# Fitting a helical minibinder to a DUF2383 domain

How do you grip a helical surface where greasy side chains lie among charged and polar ones? A binder has to cover the hydrocarbon without leaving the polar groups short of partners. That is the problem posed by our target, a DUF2383 domain-containing protein from a Gammaproteobacteria bacterium.

Target sequence: MSEKDIDMIERVIHINKDASQFFKAIQQSAESFELKGRMAALYEIHRNIVQNLKMHLTLKENKDQHTLEDELKVAKNDEIFNECFTKLNAQNDHELIGQIEAAEDQCEGMIKNMVKDSEVLKSTKEVIARQMLYLKKSFEYFKSLKSI

Starting binder: SRRERIERKIEELREQIERLEERLREIAERLEPSETDEAEIIEILAEILSNLNEMLNEPAGEIMLDIIGEYLDEQEEFIDILEERVERLERRR

In silico complex, binder last:
Amino acid sequence: MSEKDIDMIERVIHINKDASQFFKAIQQSAESFELKGRMAALYEIHRNIVQNLKMHLTLKENKDQHTLEDELKVAKNDEIFNECFTKLNAQNDHELIGQIEAAEDQCEGMIKNMVKDSEVLKSTKEVIARQMLYLKKSFEYFKSLKSI
Amino acid sequence: SRRERIERKIEELREQIERLEERLREIAERLEPSETDEAEIIEILAEILSNLNEMLNEPAGEIMLDIIGEYLDEQEEFIDILEERVERLERRR
Repeated sequence: MSEKDIDMIERVIHINKDASQFFKAIQQSAESFELKGRMAALYEIHRNIVQNLKMHLTLKENKDQHTLEDELKVAKNDEIFNECFTKLNAQNDHELIGQIEAAEDQCEGMIKNMVKDSEVLKSTKEVIARQMLYLKKSFEYFKSLKSI
Repeated sequence: SRRERIERKIEELREQIERLEERLREIAERLEPSETDEAEIIEILAEILSNLNEMLNEPAGEIMLDIIGEYLDEQEEFIDILEERVERLERRR
């Protein structure tokens, strides 16, 4: 696995880490318990993606864990993340749901384009795609909230 | 039920982690500290254990239970790799 492959996985880690922190921060903005629960599921999925990709690097690619953690502490000026998760200003649950759906859809699309446009190995793309499948399934669960 | 199977799997993995931590403590008592290798394994196991302890704190439908099941399969693979590392440390004497 090359430096380009490691850097790509680390970028996907950053995006999901910031998404998880975002959902943790805004979870209390929801009024209904059902929406709170669906937002907690999105928090968990983004957090799980972070953990799985970190474990992939440290356990399957033998990256030093302390080096990885130091690299992940660097301040994020990634424009991709700032566009997805920084402008929620919902006044009610209906608006909050719509804004979350738009943010997640944009985030998924930006990650797919970033990976597609890169020169990383096919195996690296497959590792990321597996994590994106978890996100897609979890996002489908979130969207099912509209049953009432 | 699927929830019960997932809860049993989480407990299974927790028990496996606890056994590995005990084996690492025995290594530390018998040998000169291997210092960074043992500490790294302990930190990774602690992280996995923390995630397992927080599983199923929220209501989950069938889609989420499927995702959790796939996540647990990946955690088991990581734990198996860590067990192989512990076995290597045990054989280093």

Our 93-residue minibinder meets it with its second and third helices. We compare each variant with the reference, the best design so far. Every structure and binding effect here is a computed estimate, and none has been measured.

## 1. A60I

We begin in a binder loop, where Ala60 makes no lasting contact with the target. The variant is predicted to perform far worse than the starting design, which remains the reference. No reliable pose emerges, so contacts cannot tell us why. Perhaps the loop cannot accommodate a branched side chain.

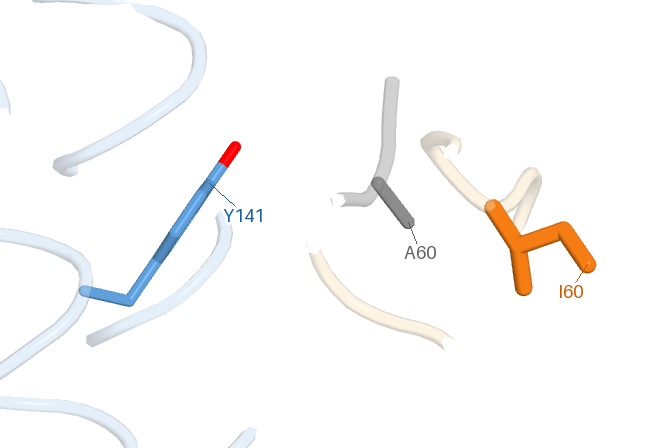
A60I overlaid on the reference pose near target Tyr141, with the old side chain gray, the new one orange and target residues blue. Throughout, dashed lines are the polar contacts of just the one model drawn; the description keeps to bonds found in a majority of the models.

## 2. I48K and E70D

Ile48, in the binder's second helix, rests on target Met55. Glu70, in the third, lies against target Tyr134 and pairs with Lys137. With both mutations, the modelled interface is likely better, and we carry both forward.

Lys48 hydrogen-bonds to the target's Asn48 backbone and Asn52, while Asp70 keeps the salt bridge. Lysine may suit these polar neighbours, but we cannot divide the credit between the mutations.

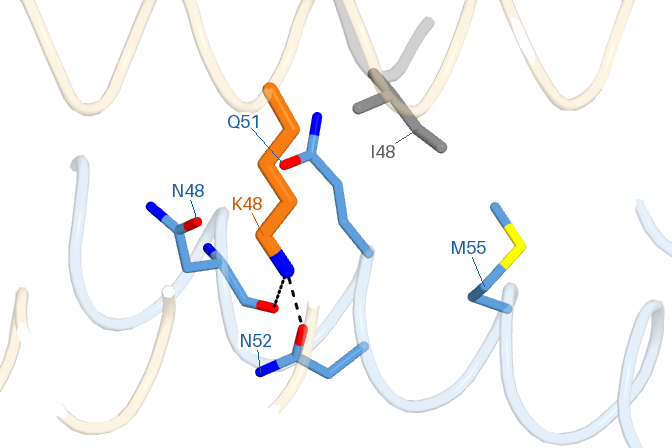
I48K with target Asn48, Gln51, Asn52 and Met55.

## 3. M64V and Y71G

In the third helix, Met64 touches target Tyr141, while Tyr71 lies against target Asn48 and Tyr134 and hydrogen-bonds to the Ile45 backbone. Predicted affinity turns out lower. Val64 still reaches Tyr141, but Gly71 has no stable contact. Losing the ring is the likelier cause, especially as glycine also destabilizes helices, though neither mutation is tested alone.

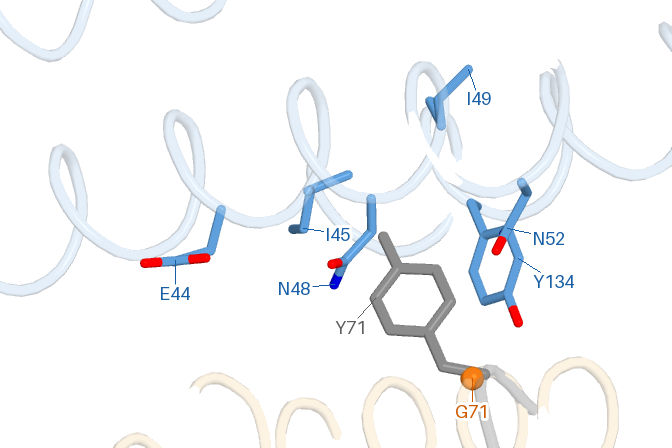
Y71G among target Glu44, Ile45, Asn48, Ile49, Asn52 and Tyr134.

## 4. I44Y and I67K

Here we replace two binder isoleucines: Ile44, which touches target Met55, and Ile67, which touches target Lys137. Versus the reference, the variant is expected to bind far worse. The model finds no dependable pose. Tyrosine may be too bulky, or the new lysine may repel Lys137.

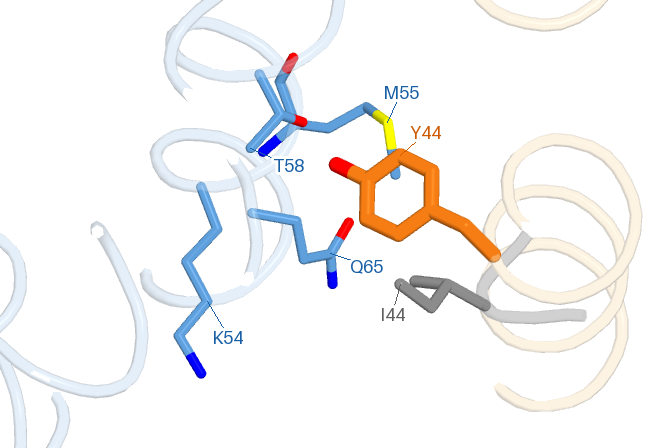
I44Y overlaid on the reference pose beside target Lys54, Met55, Thr58 and Gln65.

## 5. L45F

Leu45, in the binder's second helix, sits against target Met55. In the L45F variant, the predicted interaction is strengthened, giving us a new reference. Phe45 covers both Met55 and Leu59, so the broader ring probably buries more of this hydrophobic patch.

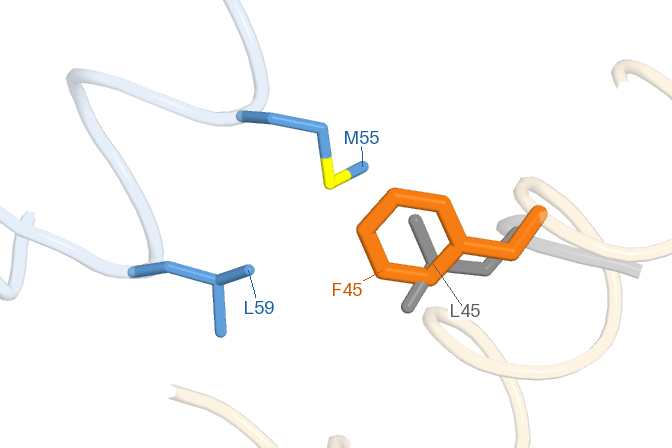
L45F with target Met55 and Leu59.

## 6. N51E

Further along that helix, Asn51 only grazes target Arg47. This variant is predicted to perform better, and it becomes the reference. Glu51 forms a salt bridge with Arg47, while the binder's Glu47 gives up its own. The new pairing apparently outweighs both that loss and the nearby negative charge of target Glu44.

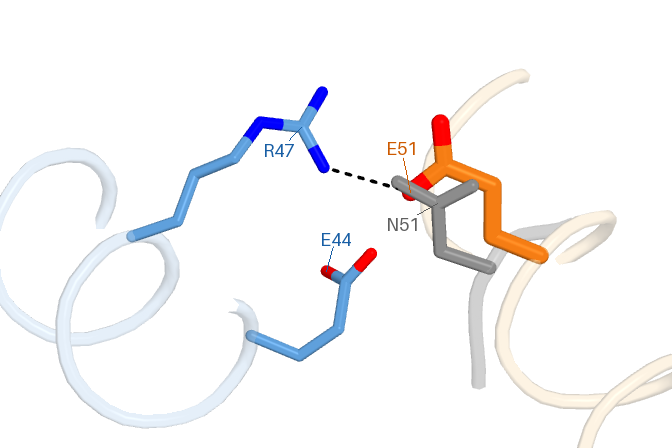
N51E with target Glu44 and Arg47.

## 7. E40S

Glu40, early in the second helix, brushes target Gln65 and His66. With serine here, the computed interface is likely far worse, so we keep the reference. Ser40 gains a hydrogen bond to Gln65, while a distant salt bridge, from binder Asp66 to target Lys137, disappears. The local contacts do not explain so large a drop.

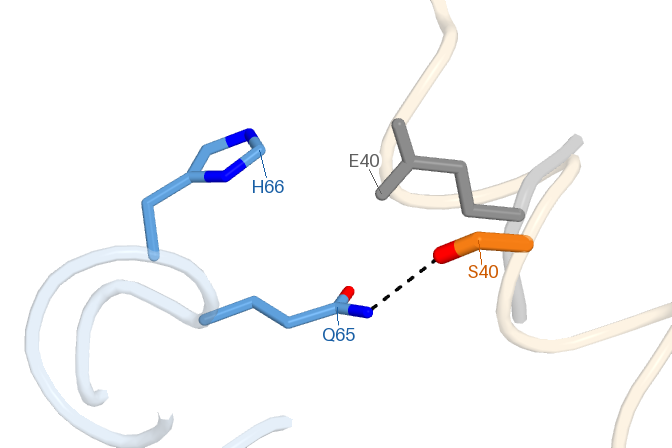
E40S with target Gln65 and His66.

## 8. E40S and D70Q

Now we combine that mutation near target Gln65 with one at binder Asp70, which pairs with target Lys137. Predicted affinity comes out far lower. Gln70 touches Tyr134 and hydrogen-bonds to Lys137, but neither binder position 66 nor 70 now offers that lysine a salt bridge. Since E40S is already costly alone, we cannot judge D70Q separately.

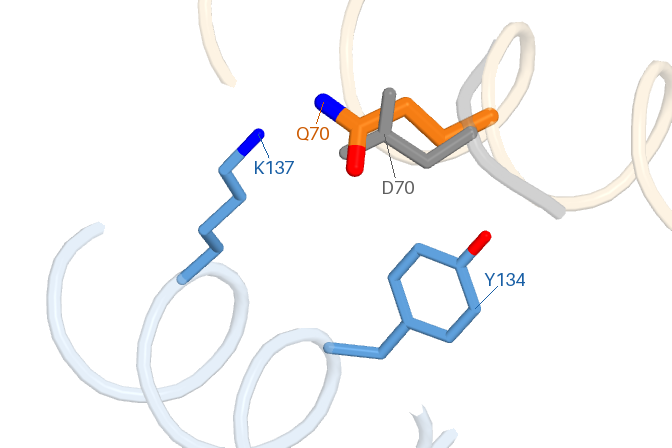
D70Q with target Tyr134 and Lys137.

## 9. E77W

Glu77, in the binder's third helix, forms a salt bridge with target Arg130. Versus the reference, E77W is expected to bind far worse. Trp77 lies against the arginine without balancing its charge, and binder Glu74 loses its hydrogen bond to target Asn52. The bulky ring may disturb its neighbours as well as removing the charge pair.

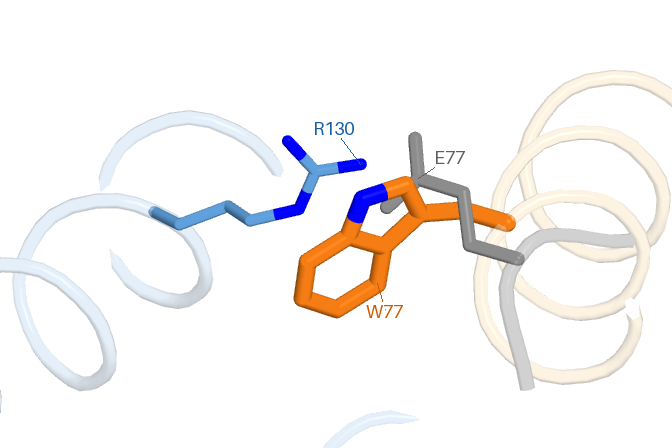
E77W with target Arg130.

## 10. E51Q and E77L

These mutations neutralize two binder glutamates, Glu51 facing target Arg47 and Glu77 facing target Arg130. The modelled interaction is weakened. Gln51 hydrogen-bonds to target Glu44 and Asn48, while Leu77 finds no regular partner. The new hydrogen bonds seem not to repay two lost salt bridges, though each mutation's share is unknown.

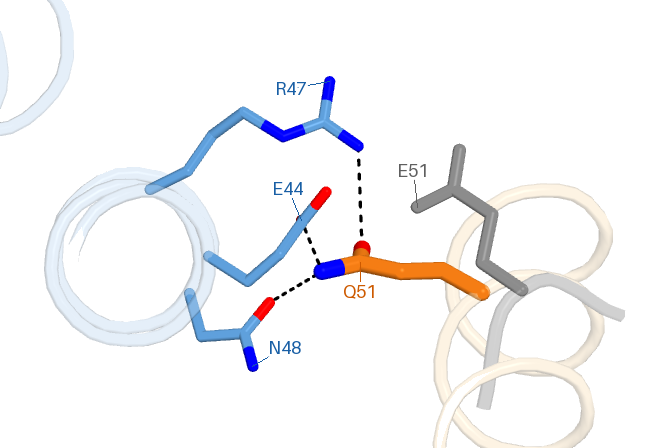
E51Q with target Glu44, Arg47 and Asn48.

## 11. F78V

Phe78, in the third helix, nestles among target Asn52, Met55, His56 and Leu59. The variant is predicted to perform far worse. Val78 scarcely reaches Asn52, Met55 and Leu59, and binder contacts with target Lys137 and Tyr141 also drop away. Valine is probably too small to fill this space.

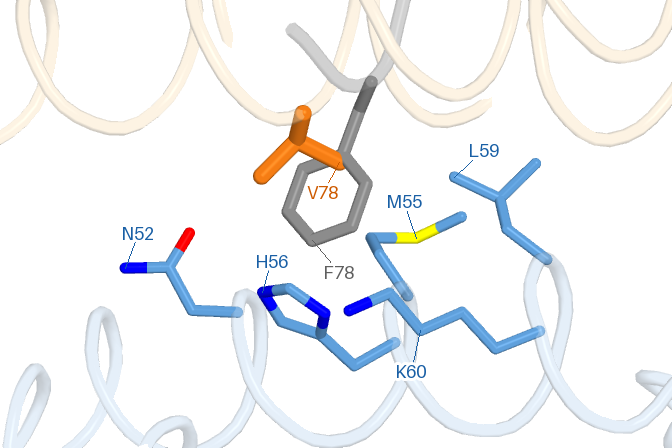
F78V among target Asn52, Met55, His56, Leu59 and Lys60.

## 12. E51M

We return to binder Glu51, paired with target Arg47 and close to Glu44. With methionine, the computed interface is likely worse. Met51 rests on Glu44, and binder Glu47 resumes pairing with Arg47, evidently without compensating. Together with the asparagine and glutamine results, this suggests that position 51 benefits from a negative charge.

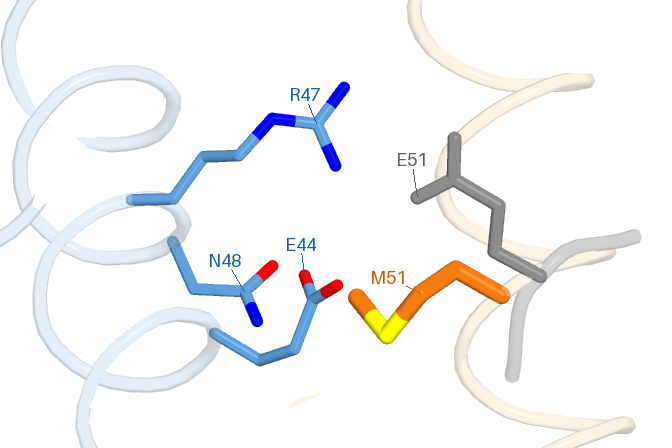
E51M with target Glu44, Arg47 and Asn48.

## 13. F78W

Next we enlarge binder Phe78, the ring between target Asn52, Met55, His56 and Leu59. Predicted affinity turns out far lower. Trp78 hydrogen-bonds to Asn52 and touches Met55, His56, Leu59 and Lys60, yet binder Tyr71 loses contact with Asn52. With both valine and tryptophan faring poorly, this spot seems to need a close match in size and shape.

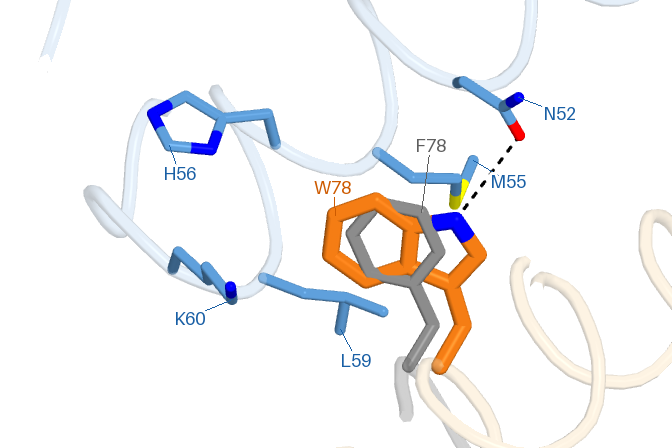
F78W among target Asn52, Met55, His56, Leu59 and Lys60.

## 14. I44L

Binder Ile44 now rests on target Gln51, and we exchange it for its isomer. Versus the reference, I44L is expected to bind far worse. Leu44 only skims Gln51 and Met55. Isoleucine's shape may matter, which would also fit the earlier tyrosine variant, but this small contact change hardly explains the size of the loss.

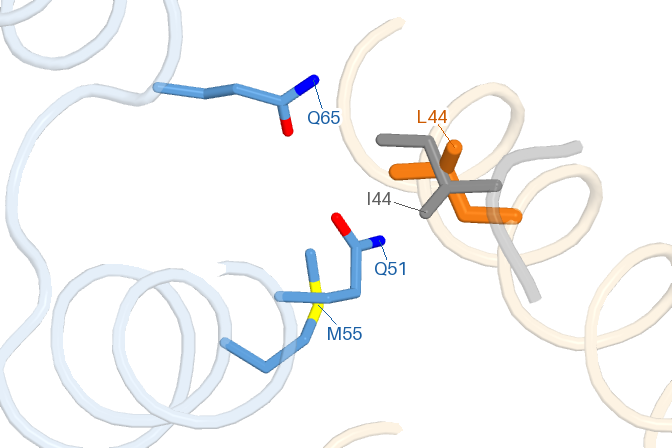
I44L with target Gln51, Met55 and Gln65.

## 15. E40L

This time binder Glu40, lightly touching target Gln65 and His66, becomes hydrophobic. The predicted interaction is greatly weakened. Leu40 settles against Gln65, and, as with serine, the bridge from binder Asp66 to target Lys137 disappears. Glutamate may help through overall charge or helix stability, but its own contacts offer no clear reason.

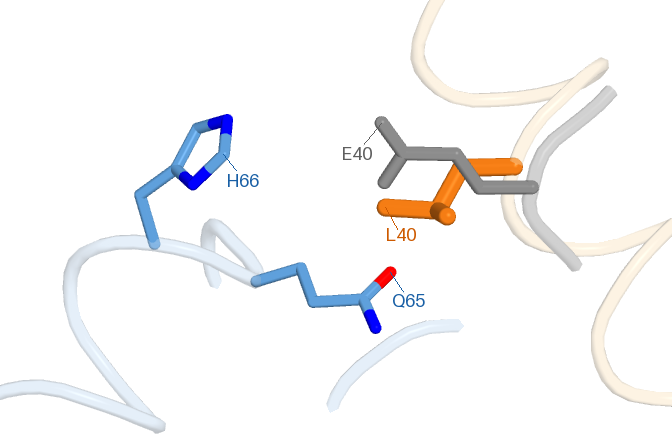
E40L with target Gln65 and His66.

## 16. F45Q

Binder Phe45 covers target Met55 and Leu59, and we replace it with a polar amide. The variant is predicted to perform far worse, and the reference stands. Gln45 makes only glancing contact with either residue. The order of phenylalanine, then leucine, then glutamine suggests that this patch rewards hydrophobic coverage.

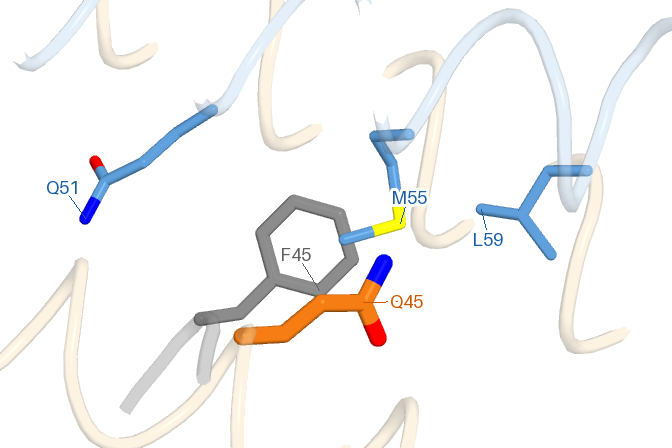
F45Q with target Gln51, Met55 and Leu59.

## What this target asks of a binder

The best design overall is the sixth variant, carrying L45F, I48K, N51E and E70D. Its interface is modelled with confidence, and it is predicted to bind far better than the starting design.

Final binder: SRRERIERKIEELREQIERLEERLREIAERLEPSETDEAEIIEIFAEKLSELNEMLNEPAGEIMLDIIGDYLDEQEEFIDILEERVERLERRR

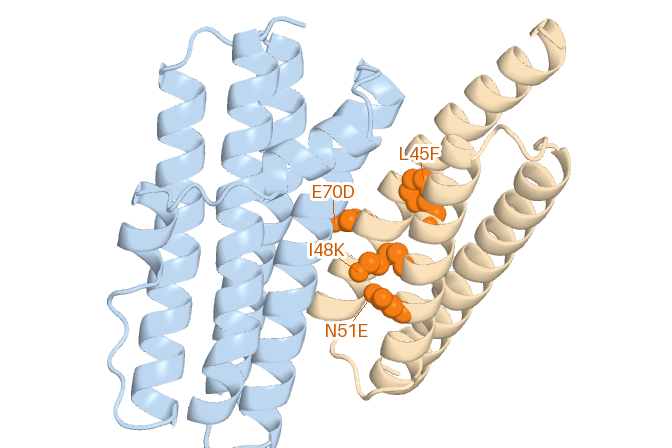
The whole final complex, with the target pale blue, the binder pale orange and side chains that differ from the start as orange spheres.

The predictions favor phenylalanine at binder positions 45 and 78, covering target Met55 and Leu59. Around that patch they favor acidic partners for the target's basic residues: Glu51 for Arg47, Glu77 for Arg130, and Asp70 for Lys137. Binder Glu74 and Asp66 also pair with Arg130 and Lys137, respectively, though neither is varied. Lys48 and Tyr71 appear to suit the polar stretch around target Asn48, but the evidence for them, as for Asp70, comes from double mutations.

The predictions also favor keeping binder Glu40, Ile44 and Ala60, for reasons the contacts leave unclear. They argue against shrinking or enlarging the ring at 78, putting a polar amide at 45, or giving up the salt bridges at 51 and 77 for neutral contacts.